The target is the bacterial nicotinamide-nucleotide amidohydrolase PncC: MFIKNNIKKILKKKYKIAIAESCTGGRICYELTKISGISKIFISGVIAYSNSSKIKILNVKKESLIKYGAVSKEVAIEMAKNILKITKSDYSISTTGISGPTGFSKKKPLGLVYIAISNKKITKVYKNIFKGSRINIQKKATEKSIELLVKNF

The starting binder is a nanobody: QVQLAESGGGLVQAGGSLRLSCAASGRLSSLDALGWFRQAPGKERDFVAGIDTEDSSTYYADSVKGRFTITRDNYKNTLYLQMDSLKPEDTAVYYCKGLDFDIRRSFEAEVWGQGTLVTVSS

This is the structural model for those sequences.
């Protein structure tokens, strides 16, 4: 109910949106596309799961990946800004993070997910640490992303 | 999977020079980018220098620009960090890092060496 009700609020606006996902695996796009009429606002979703796809599809800078790694505020910002530019959308959202059960470190804990939201003028990035299994982390990151998108629409 | 090993650390006086080496068990060319990081006592691991293996573009932290040079020798399969005009604040454990931007199957997108200690005395 939470996701569906938030998506219905988005449908009333005329803004176009694009989604750049990594750790969420397409879940944001999936939740959006369950709603009848979403094609009026939803332009495109990209799952840039590998570093190579972040570079080749989303034009993420190799320098940013070398310097900060894929799970970083800097890469989340680039993913959001670049999908916005590529699709000529009004708003975009990106996710990059660590769903587990492996891939975490002392500096980057399990459940760390950066969510960035961008329009032509401003980009906001949110650091989150979600708890639970791989699937729970992905679901929570998806819910938070849609909440933040509605909040900034 | 590539394994990395650093060498060349040691004690050096301020203003001196040192060259670090990072040897690989697999081909360095199989990695998309290479870099050096350092961890000073009580600090987090920080970026020092990086190199793109495709076009050889180099990147440096502001604190080391003009003093440090990252290079790669494909024949020796070795990454180097030339450190000149060393300062006491350069004292740290230095780590070699490799990135695989085109992950087909790996437990980790990054590979790290064990570290080599550099101590710069005043």
């Amino acid at each position: 109910m939470f996701i569906k009700n938030n998506i219905k609020k988005i449908l009333k606006k005329k803004y176009k949106i694009a989604i750049a996902e990594s750790c969420t695996g397409g879940r944001i796009c999936y939740e959006l596309t369950k709603i009848s009429g979403i094609s009026k606002i939803f332009i495109s979703g990209v799952i840039a799961y590998s570093n190579s796809s972040k570079i080749k599809i989303l034009n993420v800078k190799k320098e940013s990946l070398i310097k900060y790694g894929a799970v970083s505020k800097e890469v989340a910002i680039e993913m959001a800004k670049n999908i916005l530019k590529i699709t000529k959308s009004d708003y975009s959202i990106s996710t990059t993070g660590i769903s587990g059960p492996t891939g975490f470190s002392k500096k980057k804990p399990l459940g760390l997910v950066y969510i960035a939201i961008s329009n032509k003028k401003i980009t906001k990035v949110y650091k989150n640490i979600f708890k639970g299994s791989r699937i729970n982390i992905q679901k929570k990151a998806t819910e938070k992303s849609i909440e933040l998108l509605v909040k900034n629409f | 999977q590539v394994q990395l090993a650093e060498s060349g650390g040691g004690l050096v006086q301020a203003g001196g020079s040192l060259r670090l080496s990072c040897a690989a068990s697999g081909r360095l060319s199989s990695l998309d980018a290479l870099g050096w990081f350092r961890q000073a006592p009580g600090k987090e691991r920080d970026f020092v220098a990086g190199i793109d293996t495709e076009d050889s573009s180099t990147y440096y932290a502001d604190s080391v620009k003009g003093r440090f040079t990252i290079t790669r020798d494909n024949y020796k399969n070795t990454l180097y960090l030339q450190m000149d005009s060393l300062k006491p604040e350069d004292t740290a454990v230095y780590y070699c890092k490799g990135l695989d931007f085109d992950i087909r199957r790996s437990f980790e997108a990054e590979v790290w060496g064990q570290g080599t200690l550099v101590t710069v005395s005043s």

The site centred on the target's helical residues N51, S52, I55 and K62 through K67, flanked by loops bearing Y49, T102 and G103. Initially, binder A33, F47, Y59 and L99 gathered around target I66, while binder D52 and E54 formed salt bridges with target K62. Numbering is sequential along each chain and follows no antibody scheme. All structures and outcomes here were computed, not measured.

## Step 1: F101→V/E108→D

In the binder's CDR3, F101 rested against target N51 and I55, while E108 had no stable partner. The predicted consequence of the swaps was strengthened binding, and this design became the incumbent, the basis for further swaps. V101 met target N51 and S52, D108 grazed target Y49 and N51, and binder F37 reached target K67. The shorter side chains may have eased seating.

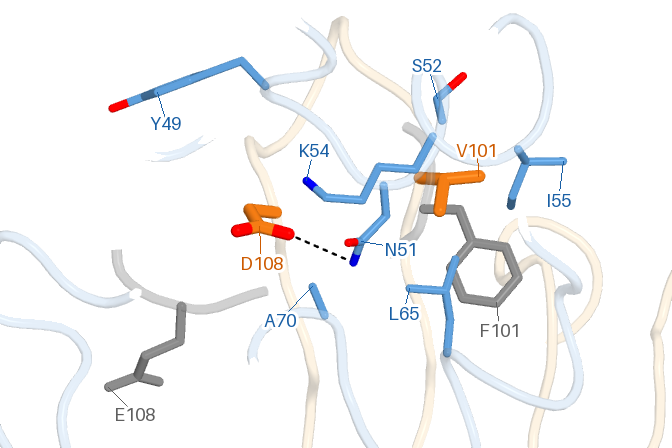
F101→V/E108→D, with old side chains gray, new ones orange and target residues, including N51, S52 and I55, blue. Dashes in these pictures mark polar contacts in a single prediction; the description keeps to bonds found in a majority of the models.

## Step 2: R104→P/F107→E

Binder R104 had no steady contact, and F107 leaned on target Y49. Predicted binding went up, making this the incumbent. In a shifted pose, P104 skimmed target Y49 and S50, and E107 met target G103. Binder V101 gained target I55 and a main-chain hydrogen bond with S52, while binder R105 hydrogen-bonded to target T102. Proline may have stiffened the loop favorably, though neither swap was tested alone.

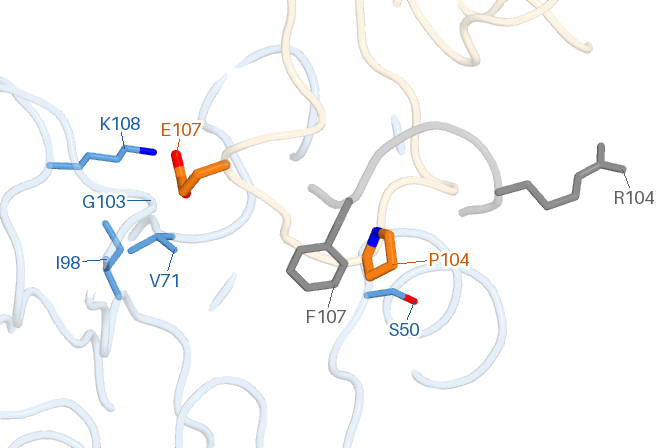
R104→P/F107→E near target S50 and G103, with the old binder overlaid on the new pose.

## Step 3: A33→L/I103→Y

Binder A33, in CDR1, touched target I66, while I103 was unengaged. Modelled recognition continued essentially unaltered, and the incumbent stayed. L33 spanned target K62 and I66, and Y103 brushed target S50. Binder R105 moved near target R134, where repulsion may have offset the added contact.

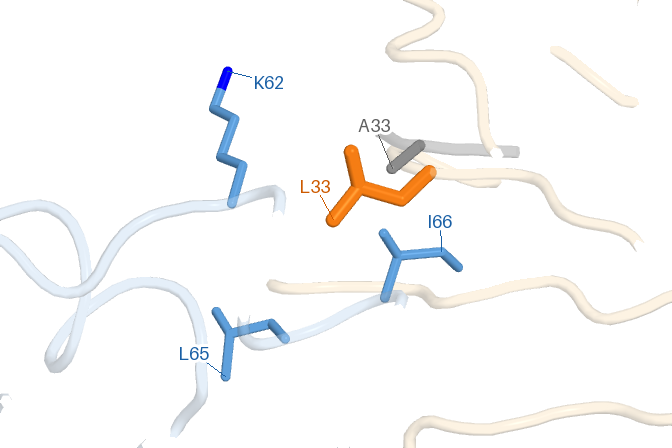
A33→L beside target K62, L65 and I66.

## Step 4: L99→Y/R105→K

Binder L99 covered target L65 and I66, and R105 hydrogen-bonded to target T102. With these swaps, the binder was predicted to grip worse than the incumbent. The pose moved, Y99 traded target I66 for N51, and K105 lost its bond and lay near target R134. An oversized ring or unfavorable charge placement could explain the loss.

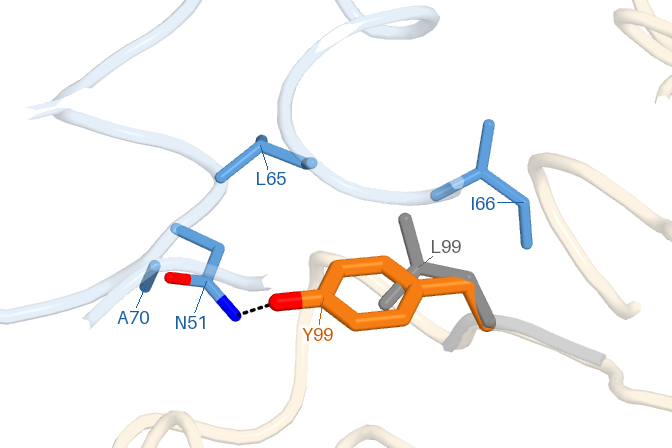
L99→Y among target N51, L65 and I66.

## Step 5: P104→R/E107→D

Binder P104 skimmed target Y49 and S50, and E107 adjoined target G103. The swaps were expected to lower affinity. Neither new residue found a steady partner, and the shifted binder lost the V101 and R105 hydrogen bonds to target S52 and T102. Both had appeared in step 2, suggesting that this pair positioned its neighbors.

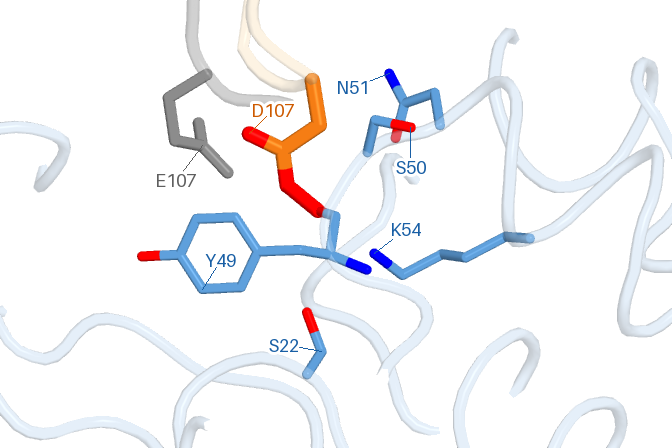
E107→D near target Y49, S50 and N51, with the old binder overlaid on the new pose.

## Step 6: L34→S/D52→N/Y59→G/E110→D

In the binder's CDR2, D52 paired with target K62 and Y59 lay against target E63. Binder L34 grazed target I66, and E110 grazed target L65 and G69. The predicted consequence was greatly weakened binding. No reliable pose emerged, so contacts could not explain it, although the swaps removed both a paired charge and an interface ring.

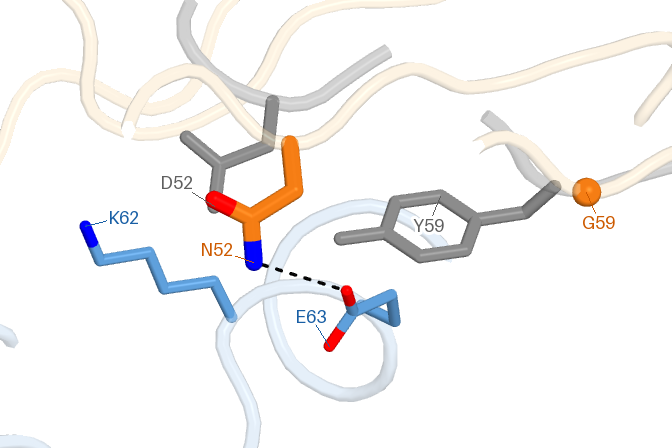
D52→N/Y59→G with target K62 and E63.

## Step 7: D32→Q/K97→I/V101→Q/E107→H

Binder D32 brushed target K62, K97 hydrogen-bonded to the backbone of target I66, V101 covered target N51, S52 and I55, and E107 met target G103. Predicted binding went down. After a pose shift, Q32 reached target I55, but Q101 and H107 made only glancing contacts. I97 still touched target I66 but lacked a side-chain donor, plausibly part of the cost.

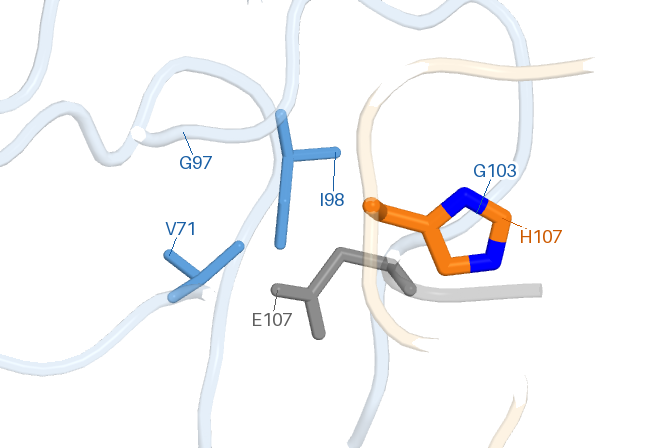
E107→H near target V71, G97 and I98, with the old binder overlaid on the new pose.

## Step 8: L34→V/Y59→G

Binder L34 lightly touched target I66, and Y59 rested on target E63. Modelled recognition deteriorated sharply. V34 kept its faint contact, G59 made none, and binder V101 lost target I55 and its bond to S52. Losing the ring may have loosened the interface, but position 34 typically supports a nanobody's core and could also have mattered.

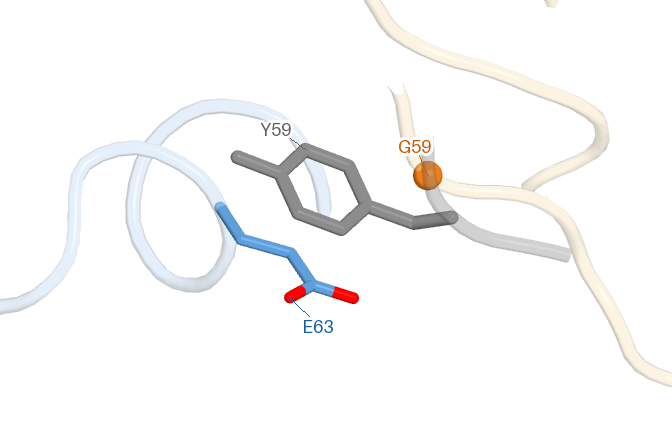
Y59→G beside target E63.

## Step 9: L34→V/D52→S/S106→I/A109→V

Binder D52 paired with target K62 and S106 hydrogen-bonded to target N51, while L34 and A109 grazed target I66 and N51, respectively. With these swaps, the predicted grip was far worse. The pose moved, leaving I106 unengaged and the other new residues in only light contact. Serine cannot form a salt bridge, nor isoleucine a side-chain hydrogen bond, so lost polar anchoring probably contributed.

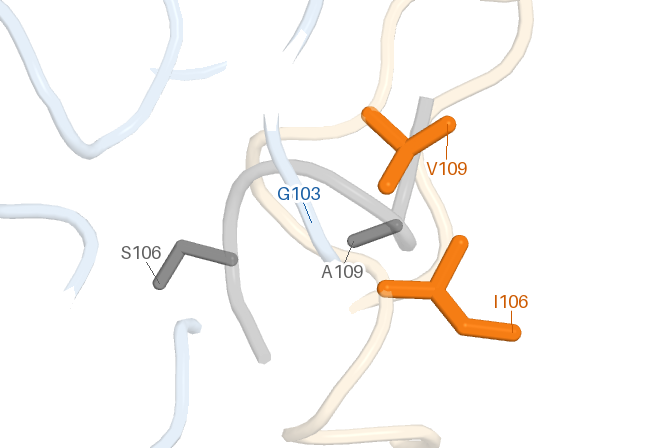
S106→I/A109→V near target G103, with the old binder overlaid on the new pose.

## Step 10: G35→A/L99→W

Binder G35 scarcely reached target I66, while L99 covered target L65 and I66. The swaps were expected to lower affinity greatly. A35 remained marginal, W99 spread over target N51, I55 and L65, and binder V101 lost its bond to target S52. Added bulk at either position may have forced the accompanying pose shift.

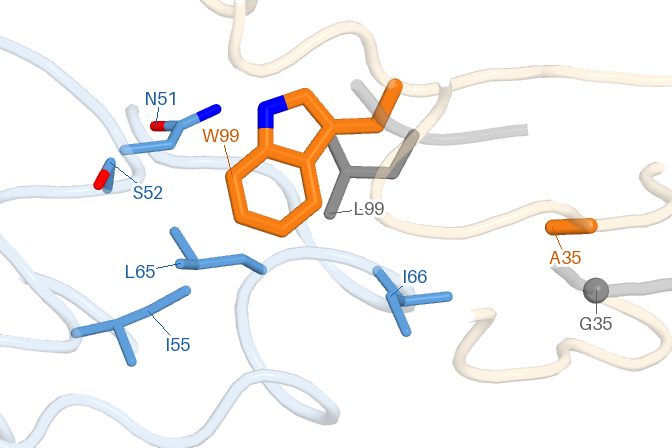
G35→A/L99→W among target N51, I55, L65 and I66.

## Step 11: A33→L/L99→I/V101→P/I103→V

Binder A33 and L99 shared target I66, V101 bonded to target S52, and I103 was free. The predicted consequence was roughly preserved binding, so the incumbent stayed. L33 added target K62, I99 retained target L65 and I66, and neither P101 nor V103 engaged. Proline lacks a backbone NH, but gains elsewhere, including binder R105 bonding to target G100, may have compensated.

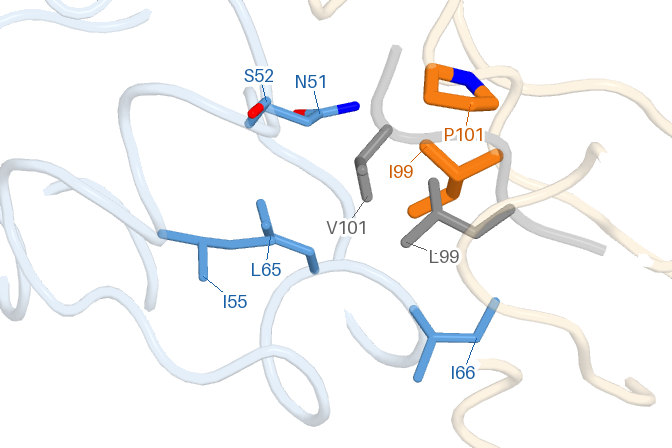
L99→I/V101→P near target S52, L65 and I66.

## Step 12: G35→T/Y59→D

Binder G35 grazed target I66, and Y59 leaned on target E63. Predicted binding went down steeply, leaving no trustworthy pose to interpret. Threonine might have crowded the interface, or aspartate might have repelled target E63.

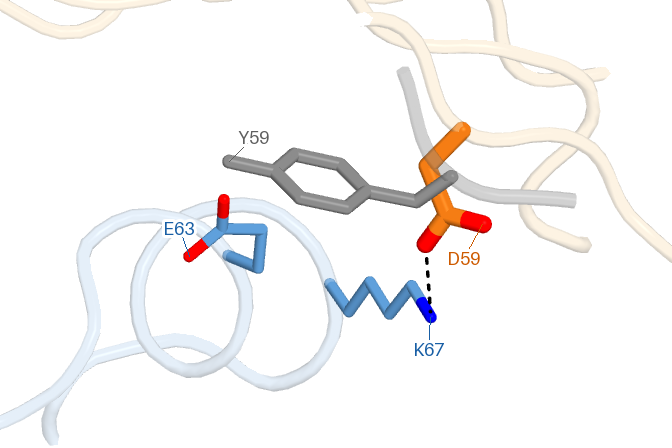
Y59→D with target E63 and K67.

## Step 13: V101→T/R105→Y

Binder V101 contacted target N51, S52 and I55, and R105 bonded to target T102. Modelled recognition deteriorated. T101 lost target I55 and the bond to S52, while Y105 settled against target Y49 and V71. The ring's new contacts apparently did not repay the lost hydrogen bonds.

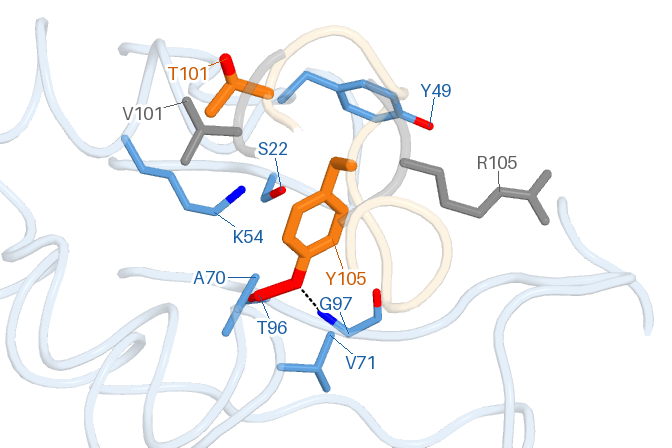
V101→T/R105→Y with target Y49, K54 and V71.

## Step 14: L99→I/V101→I/D102→Y/P104→R

Binder L99 covered target L65 and I66, V101 bonded to target S52, and D102 and P104 skimmed the target between Y49 and S52. With these swaps, the predicted grip was much worse. I99 kept only target I66, I101 moved to target K62, Y102 met target S52, and R104 stayed peripheral. Binder E54 lost its salt bridge and K97 its hydrogen bond, suggesting that a reshaped CDR3 displaced other anchors.

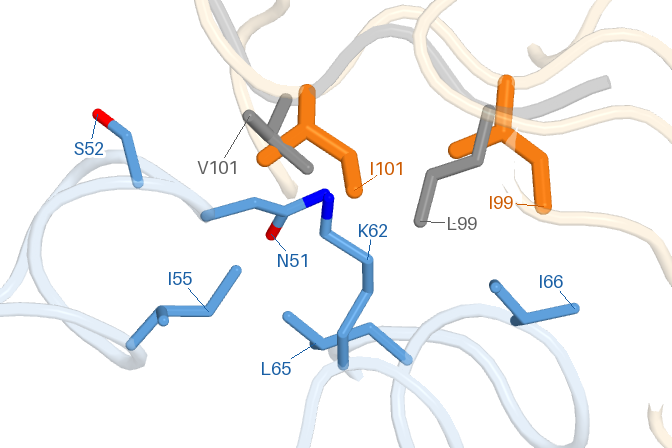
L99→I/V101→I among target S52, K62 and I66.

## Step 15: D32→N/A33→L/L99→I/I103→Y

Binder D32 brushed target K62, A33 and L99 shared target I66, and I103 had no partner. The swaps were expected to raise affinity, and this design became the incumbent. L33 spanned target K62 and I66, I99 covered target L65 and I66, Y103 grazed target S50, and N32 was unengaged. Binder V101 and D102 gained hydrogen bonds to target S52. Comparison with step 3 pointed to D32→N, L99→I or both in this background, though their own contacts offered little explanation.

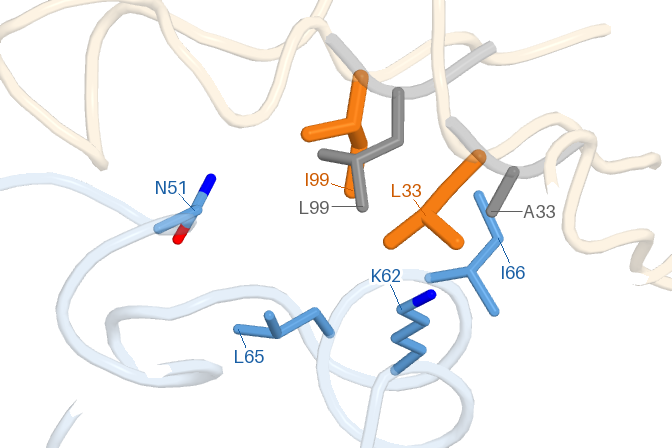
A33→L/L99→I around target K62, L65 and I66.

## Step 16: V101→E/D108→R

Binder V101 lay against target N51, S52 and I55, and D108 skimmed target T102 and G103. The predicted consequence was greatly weakened binding. R108 hydrogen-bonded to target T102, but E101 disengaged, and binder K97 and I99 lost their packing against target I66. A carboxylate was probably ill suited to valine's partly nonpolar seat.

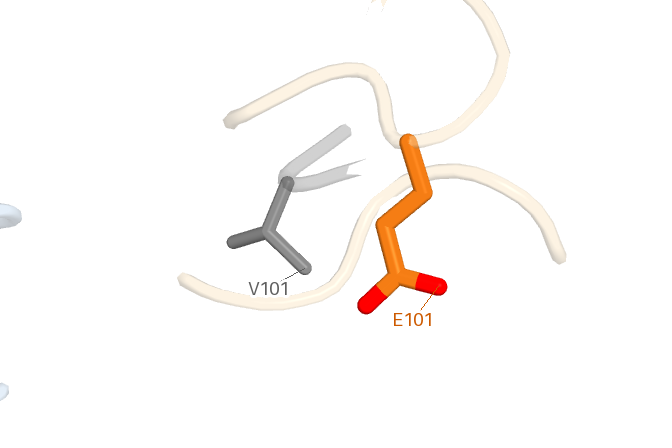
V101→E, with the old binder overlaid on the new pose and no target residue near enough to draw.

## What the predictions favored

The best design came from step 15 and was predicted to bind far better than the start. It combined the swaps of steps 1, 2 and 15: QVQLAESGGGLVQAGGSLRLSCAASGRLSSLNLLGWFRQAPGKERDFVAGIDTEDSSTYYADSVKGRFTITRDNYKNTLYLQMDSLKPEDTAVYYCKGIDVDYPRSEDAEVWGQGTLVTVSS

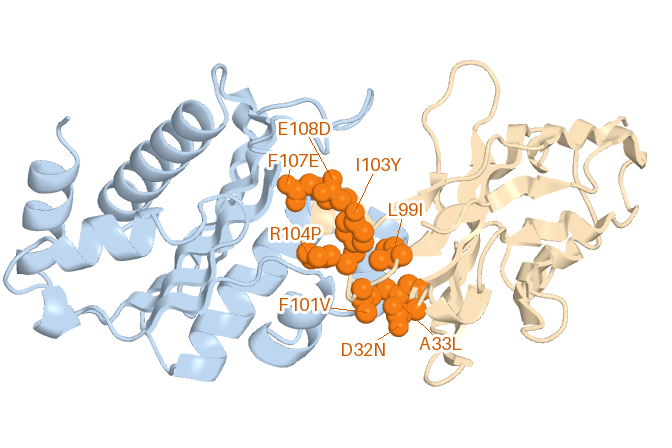
The final complex, with target pale blue, binder pale orange and side chains changed from the start as orange spheres.

The predictions favored medium-sized aliphatic residues at binder 33 and 99, around target L65 and I66. Binder K97 bonded to the backbone there, acidic D52 and E54 faced target K62, and aromatic F37, F47 and Y59 lay along target K67 and E63. In CDR3, the preferred arrangement set V101 against target N51, S52 and I55, with P104 and E107 apparently helping R105 reach target T102. Polar binder D102 and S106 added hydrogen bonds.

The predictions disfavored designs with rings at binder 99, polar residues at 101, side chains at 35, or replacements of L34, D52, Y59 or R105. Because swaps always came in groups, these assignments remain inferences. Overall, the favored binder fitted the target's nonpolar patch without excess bulk and kept the surrounding polar anchors in place.